Binder design against a bacterial Panacea domain protein

The target is the antitoxin SocA-like Panacea domain-containing protein.

Target sequence: MSNKEELMMANADLMTIVAHAKKIGWNSISVSTLQRVIYLMKVLYSFSHDTENEFKLYHFSVTIFGPYSDLVYKSLAFLLSSQRLLGDIDGDVYQNSSDGVDTISDEKQKWIDVIFLILGKYGESKIFSFIINDPQYEQSVKANLSSEISTDLENDTLKVLHDFKKAFEETLVDTSTISKEEYISLYFDYLFSQIISRR

Starting minibinder sequence: MIKLTEEEKEAIKKLAEYGKTHSKEETIKKAVKFLKDIAEDNKYDPKEQRRLIRIFFIAALAVIDGYSYEEILELLQ

Predicted starting complex, target first:
């Protein structure tokens, strides 16, 4: 995929995500939260999908402000310079009310909807705490990284979710009604419980 | 803010001890077995099943992460 094609895909993703944040009552969303949300979308994607990761184009590294993708930053800079997004590259952004969103795949749209439904329960302020408690992010921090954070099927976050799904399906008589979205929601519930209990 | 029955607390206590000597996968399976037994006692009431799933999912993860019984109860409050 060319750099121009990746930027066009990232632009569509970012416009969709920012528009969705507005729908759940977030008048704006910080640039660092966008990085964190797209990171979570990428890390968790393979749990719910057997197909190629729709967020594979994003490559994240560890920073003191959380996961960082250069493609996300470049996309946000472009959308701000073209006034499709308003706000500040170093702060919060929001959709220009006169603009719509670009078309993205149905699978990507559904995934964004799922993640925002879950994250909307907790609000923007808790997302950073979810990141630092994510097993894969923690492992990358401990490895003292200059390297890209792995988000493939063997990453520590997916391993946790996979082990639970396997155990539920092997033990409970009627687990066919537990959706993949419910497993992810339970995962975020646990992360939230840790945040509260850790003072 | 989950109010736990005494049966649920006893199961969580047993799970915390079990996890000290068993693998992560074994601990998860044990937690789900406790859930199943309690759900059967409640005649598989759907609201209770959903509540129990949340309780034992959190408890199993906490045992795997090394939390004590008392710490697990705090996580579930």
């Amino acid at each position: 995929m060319s750099n121009k094609e990746e930027l066009m895909m990232a632009n569509a993703d970012l416009m969709t995500i920012v528009a969705h944040a507005k729908k759940i009552g977030w008048n704006s969303i910080s640039v660092s939260t966008l990085q964190r949300v797209i990171y979570l979308m990428k890390v968790l994607y393979s749990f719910s999908h057997d197909t190629e990761n729709e967020f594979k184009l994003y490559h994240f590294s560890v920073t003191i402000f959380g996961p960082y993708s250069d493609l996300v930053y470049k996309s946000l800079a472009f959308l701000l310079s073209s006034q499709r997004l308003l706000g500040d590259i170093d702060g919060d952004v929001y959709q220009n009310s006169s603009d719509g969103v670009d078309t993205i795949s149905d699978e990507k749209q559904k995934w964004i909807d799922v993640i925002f439904l879950i994250l909307g329960k907790y609000g923007e302020s808790k997302i950073f705490s979810f990141i630092i408690n994510d097993p894969q992010y923690e492992q990358s921090v401990k490895a003292n990284l200059s390297s890209e954070i792995s988000t493939d099927l063997e990453n520590d976050t997916l391993k946790v979710l996979h082990d639970f799904k396997k155990a539920f399906e092997e033990t409970l008589v009627d687990t066919s009604t537990i959706s993949k979205e419910e497993y992810i929601s339970l995962y975020f519930d646990y992360l939230f419980s840790q945040i509260i209990s850790r003072r | 803010m989950i109010k736990l029955t005494e049966e649920e607390k006893e199961a969580i206590k047993k799970l915390a001890e079990y996890g000290k000597t068993h693998s992560k996968e074994e601990t998860i399976k044990k937690a789900v077995k406790f859930l199943k037994d309690i759900a059967e006692d409640n005649k598989y009431d759907p609201k209770e099943q959903r509540r129990l799933i949340r309780i034992f999912f959190i408890a199993a993860l906490a045992v795997i992460d090394g939390y004590s019984y008392e710490e697990i109860l705090e996580l579930l409050q």

All structures and changes in binding described here were predicted by computation, not measured.

The first mutant changed the binder's leucine 75 to phenylalanine, and predicted affinity stayed about the same. From the fourth helix, leucine had packed against the target's Ser193 and Gln194, whereas the ring rested on Tyr190 and Ile195. Binder Lys24 gained a salt bridge to target Asp156, but binder Tyr67 lost its hydrogen bond to Gln194. Gains and losses may have cancelled, and the starting design remained the incumbent.

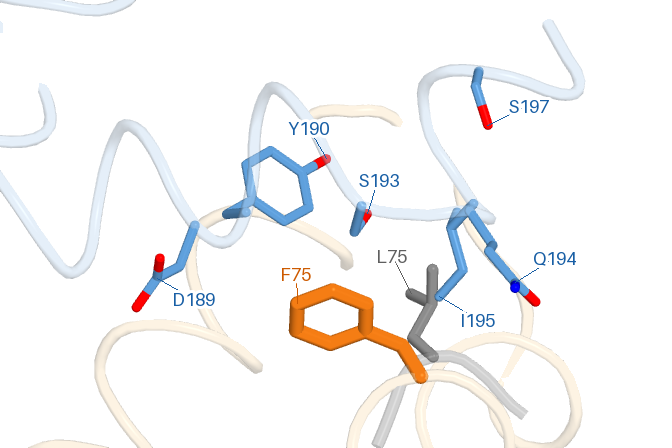
Leucine 75 to phenylalanine near target Tyr190, Ser193, Gln194 and Ile195, with the old side chain gray, the new one orange and target residues blue. Each close-up shows one of several predicted models, with close polar atoms joined by dashes; the text goes by what most predictions agree on, which may be fewer bonds.

Changing valine 32 to alanine, in the binder's second helix, increased predicted affinity. Valine had touched the target's Phe168, Thr171 and Leu172; alanine kept Phe168 and Thr171 and exchanged Leu172 for Ala167. Elsewhere, binder Tyr44 met target Val173, and binder Ile53 reached Leu172. The smaller side chain probably let the helices settle together more comfortably. This mutant became the incumbent.

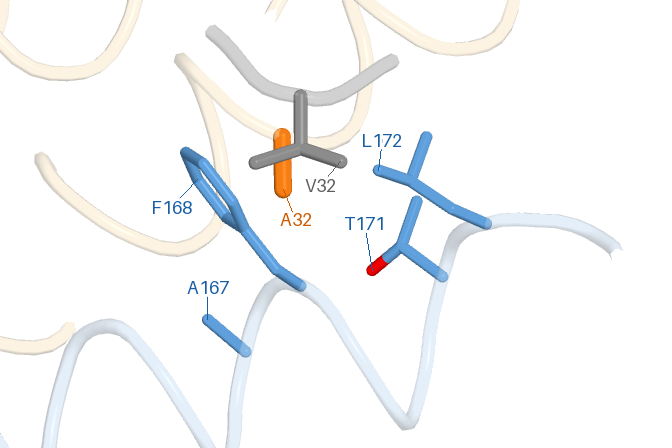
Valine 32 to alanine beside target Ala167, Phe168, Thr171 and Leu172.

Phenylalanine 57 to tryptophan, in the binder's third helix, was expected to hurt binding and was dropped. Phenylalanine sat among the target's Phe164, Phe168, Leu186 and Tyr187. Tryptophan kept these neighbors and added Leu161 and Tyr183, while binder Asp65 stopped packing on target Tyr190. A larger ring can touch more yet fit less well, and this one may have crowded the hydrophobic pocket.

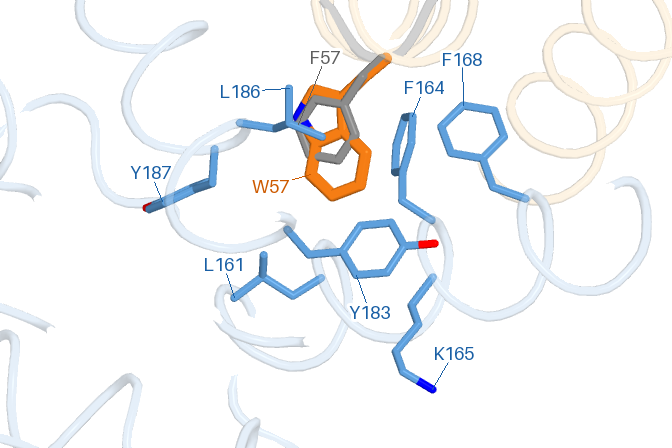
Phenylalanine 57 to tryptophan among target Leu161, Phe164, Phe168, Tyr183, Leu186 and Tyr187.

With the binder's aspartate 65 changed to tyrosine, predicted affinity was far lower. Aspartate, in the third helix, had lain against the target's Tyr190 and hydrogen bonded to it. The mutant could not be placed reliably on the target, so its contacts were unknown. Plausibly, a bulky ring could not stand in for a compact hydrogen bond acceptor. Aspartate stayed.

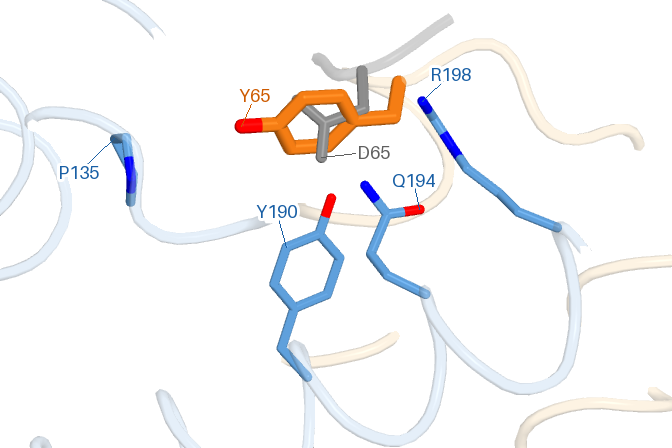
Aspartate 65 to tyrosine near target Tyr190, Gln194 and Arg198.

Tyrosine 44 to glutamine, in a binder loop, made little difference to predicted affinity. The ring had rested on the target's Val173, which glutamine only grazed, suggesting that this contact contributed little. The incumbent was unchanged.

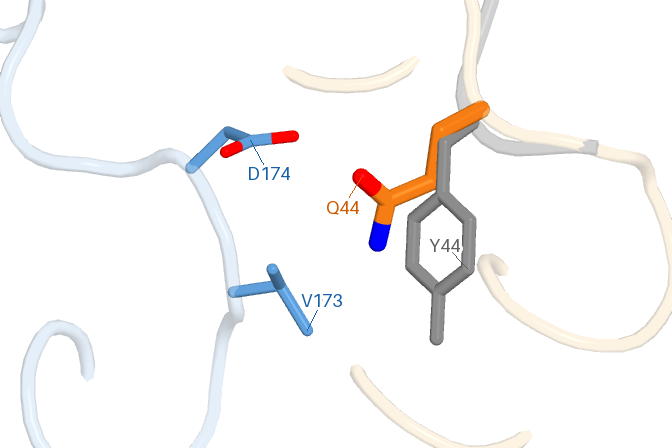
Tyrosine 44 to glutamine beside target Val173 and Asp174.

Predicted affinity decreased when arginine 54, in the binder's third helix, was changed to methionine. Arginine had packed against the target's Leu186 and Asp189 and formed a salt bridge with the latter. Methionine preserved only the Leu186 contact, so the missing charge pair was the likely cost. Arginine was retained.

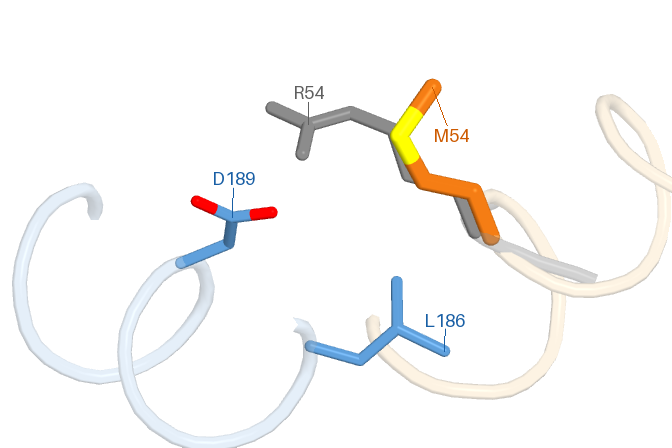
Arginine 54 to methionine beside target Leu186 and Asp189.

Glutamine 49 to glutamate, in the same binder helix, left predicted affinity essentially level and was not adopted. Glutamine had hydrogen bonded to the backbone of the target's Val173, whereas glutamate, which cannot donate such a bond, found no lasting partner. Binder Arg50 also lost its bond to the backbone of target Thr177. These bonds to the target's loop appeared dispensable.

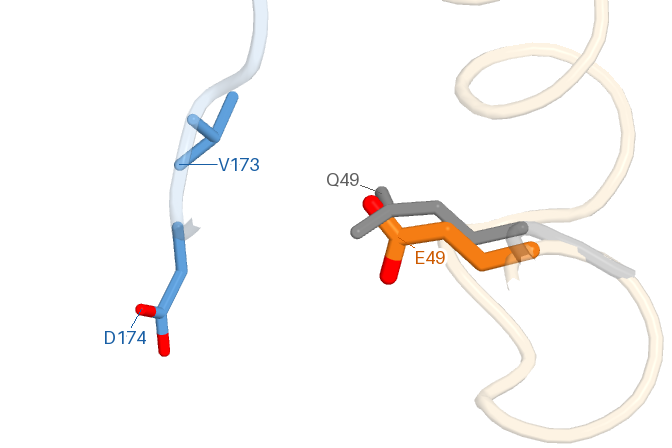
Glutamine 49 to glutamate near target Val173 and Asp174.

The mutation of binder isoleucine 53 to glycine was expected to hurt greatly. Isoleucine had reached from the third helix to the target's Phe168, Leu172 and Ile178, and without it no dependable model of the complex emerged. Glycine would leave this hydrophobic patch uncovered and might also loosen the helix. The incumbent kept isoleucine.

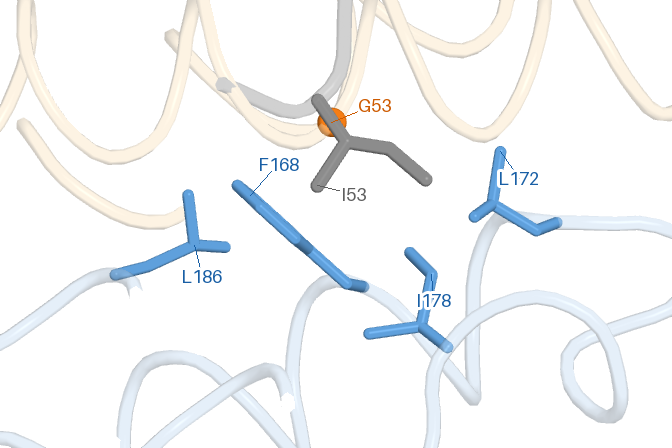
Isoleucine 53 to glycine among target Phe168, Leu172, Ile178 and Leu186.

Changing tyrosine 67 to valine, in the loop after the binder's third helix, lowered predicted affinity sharply. Tyrosine had hydrogen bonded to the target's Gln194 and Arg198 and leaned on Arg199. Valine scarcely reached Gln194, and binder Asp65 lost its packing against target Tyr190. The position seemed to need tyrosine's length and hydroxyl group, and the mutant was discarded.

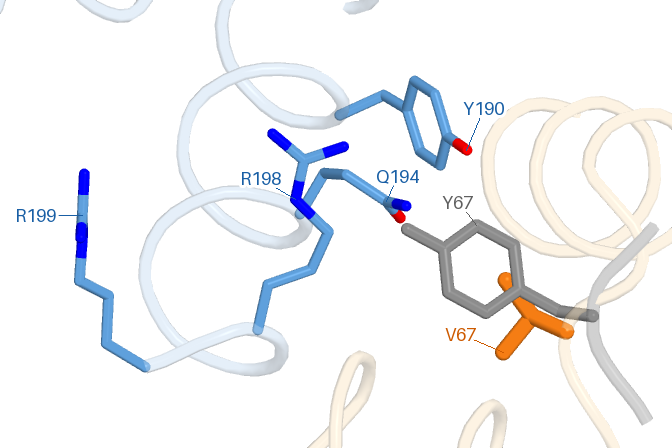
Tyrosine 67 to valine near target Gln194, Arg198 and Arg199.

For the binder's leucine 75 to methionine, predicted affinity was higher. Methionine kept leucine's contacts with the target's Ser193 and Gln194 and extended to Ser197, while binder Tyr67 gained packing against Gln194. A flexible, unbranched chain may have followed this surface better than either leucine or the rigid phenylalanine tried earlier. The mutation joined Ala32 in the incumbent.

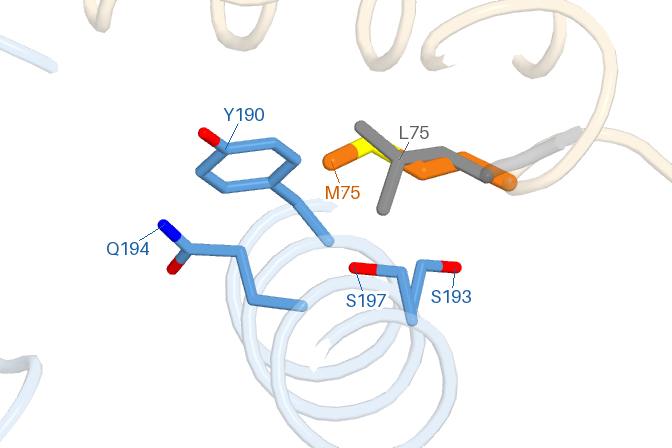
Leucine 75 to methionine beside target Ser193, Gln194 and Ser197.

The next mutant combined the binder's alanine 32 to glycine, lysine 33 to asparagine and arginine 54 to glutamate, and predicted affinity fell. Glycine only brushed the target's Phe168 and Thr171, where alanine had packed. Asparagine lost lysine's marginal contact with Thr171. Glutamate still touched target Leu186 but put a negative charge near Asp189 in place of the salt bridge. Repulsion would fit the earlier methionine result at 54, although no single mutation could be blamed. None was kept.

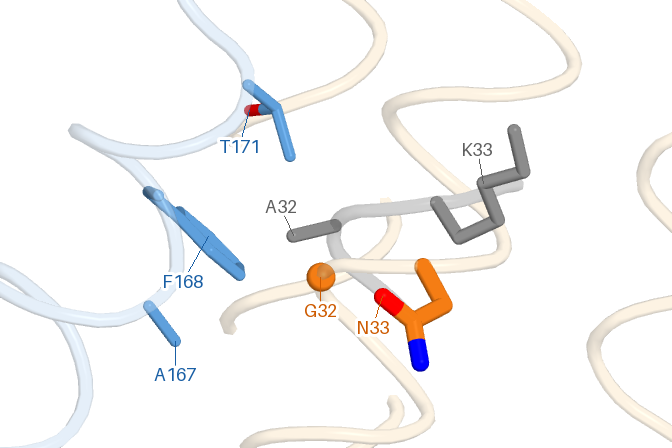
Alanine 32 to glycine and lysine 33 to asparagine near target Ala167, Phe168 and Thr171.

Tyrosine 67 to serine in the binder was expected to hurt and was set aside. In this incumbent, tyrosine both packed against and hydrogen bonded to the target's Gln194; serine made no persistent contact. Together with the valine result, this suggested that a hydroxyl was of little use without the reach of the ring.

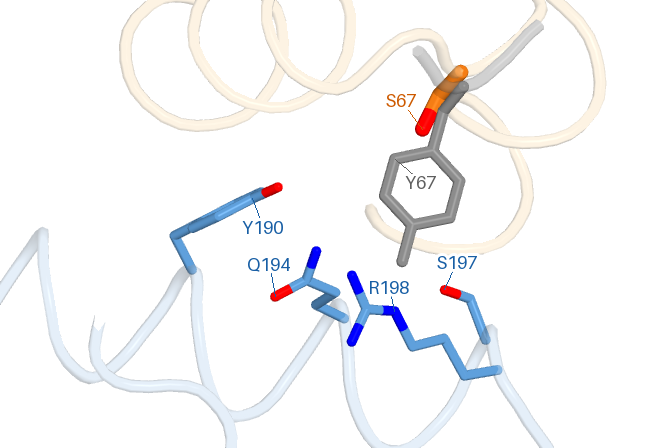
Tyrosine 67 to serine near target Tyr190, Gln194 and Arg198.

Changing the binder's tyrosine 44 to leucine, arginine 50 to lysine and isoleucine 72 to valine together had no clear effect on predicted affinity. Leucine gave up the contact with target Val173. Lysine, in the third helix, preserved arginine's salt bridge to target Glu182 and its hydrogen bond to the Thr177 backbone. Neither residue at 72, in the fourth helix, engaged the target consistently. The incumbent stood.

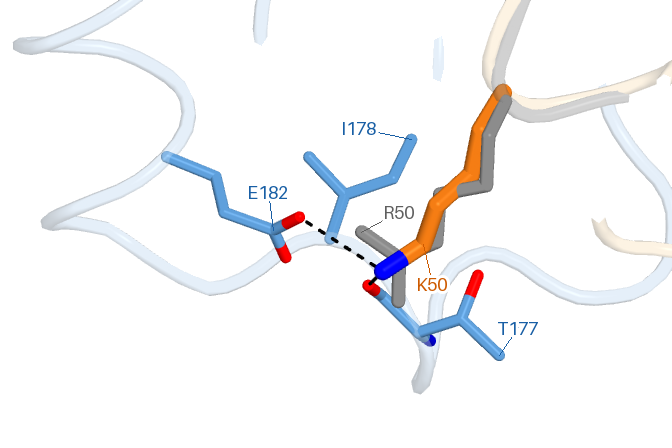
Arginine 50 to lysine beside target Thr177, Ile178 and Glu182.

Lysine 24 to arginine, in the binder's second helix, was expected to help. Lysine had no stable partner in the incumbent, but arginine packed against the target's Val160 and formed a salt bridge with Asp163. Its longer reach and broad charged group probably suited this acidic site. Arg24 was carried forward.

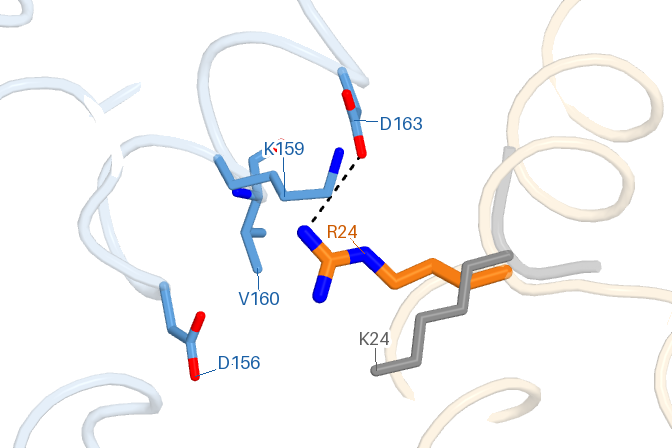
Lysine 24 to arginine near target Asp156, Val160 and Asp163.

Changing that arginine 24 to glutamate produced a large decrease in predicted affinity. Both the Asp163 salt bridge and the Val160 contact disappeared, and binder Leu61 also lost touch with target Val160. A negative charge was presumably unwelcome near the target's Asp156 and Asp163, so arginine remained.

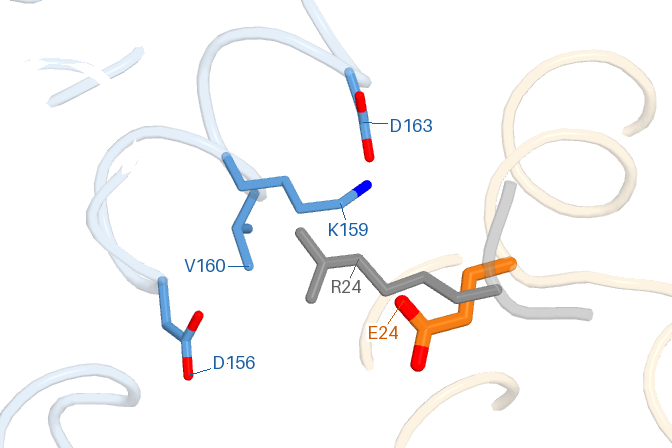
Arginine 24 to glutamate near target Asp156, Val160 and Asp163.

Predicted affinity increased with leucine 61 to serine, in the binder's third helix. Leucine had packed against the target's Val160, Phe164 and Tyr190. Serine touched only Tyr190, with a backbone hydrogen bond to it as well. The contacts did not readily explain the gain, since hydrophobic packing was lost, though relief of crowding was possible. This mutant became the incumbent.

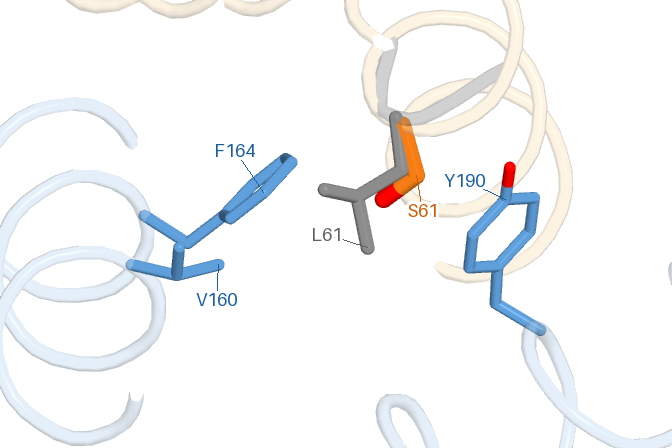
Leucine 61 to serine beside target Val160, Phe164 and Tyr190.

Lysine 43 to glycine, in a binder loop, was about neutral for predicted affinity and was not kept. Neither residue held a contact with the target, consistent with a position outside the interface.

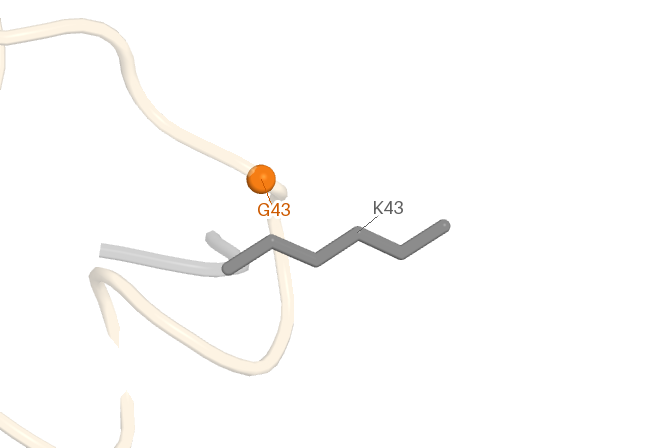
Lysine 43 to glycine, with no target residue close enough to be drawn.

A mutant combining the binder's arginine 50 to lysine, isoleucine 72 to valine and glutamate 74 to lysine had higher predicted affinity. This time Lys50 only skimmed the target's Glu182, losing arginine's salt bridge and its bond to Thr177, and position 72 again made no regular contact. Lys74, in the fourth helix, packed against target Ser197 and hydrogen bonded to its backbone, where glutamate had been unengaged. Binder Gln49 also gained a bond to the backbone of target Asp174. Lys74 was a plausible contributor, but it was never tested alone. All three mutations were kept.

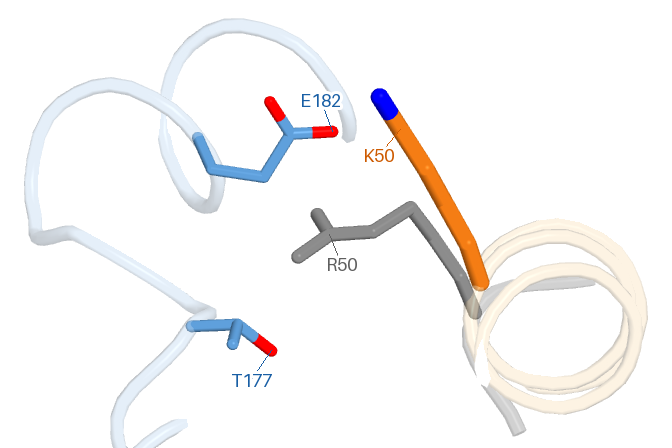
Arginine 50 to lysine near target Thr177 and Glu182.

That mutant was the best overall, with a confidently modelled interface and much higher predicted affinity than the start. It carried the new residues Arg24, Ala32, Lys50, Ser61, Val72, Lys74 and Met75.

Final sequence: MIKLTEEEKEAIKKLAEYGKTHSREETIKKAAKFLKDIAEDNKYDPKEQKRLIRIFFIAASAVIDGYSYEEVLKMLQ

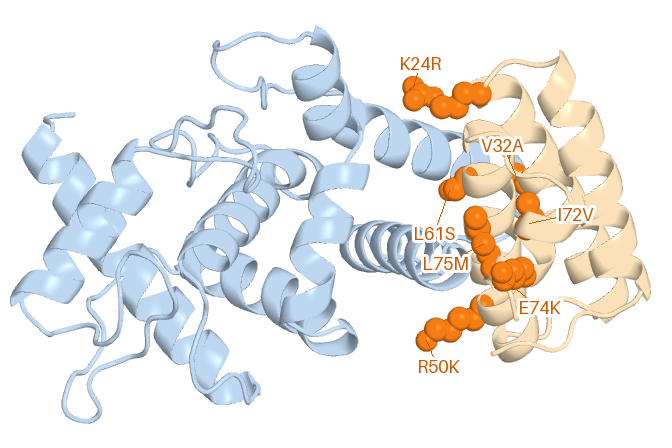
The final complex, with the target pale blue, the binder pale orange and side chains that differ from the start as orange spheres.

The predictions favor a binder with a closely fitted hydrophobic center: Ile53 against the target's Phe168 and Ile178, and Phe57 among its Phe164, Phe168, Leu186 and Tyr187. Beside these, they favor small side chains, with alanine at binder position 32 and serine at 61. Around the center, they favor arginines at 24 and 54, paired with target Asp163 and Asp189, and hydrogen bonds from binder Asp65 to target Tyr190 and from binder Tyr67 to target Gln194 and Arg198. A flexible methionine suits binder position 75, and lysine may suit 74, while 43, 44 and 49 appear tolerant. The changes to avoid, by these predictions, are larger rings at 57 or 65, glycine at 53, short side chains at 67, loss of the positive charge at 54, and a negative charge at 24 facing the target's aspartates.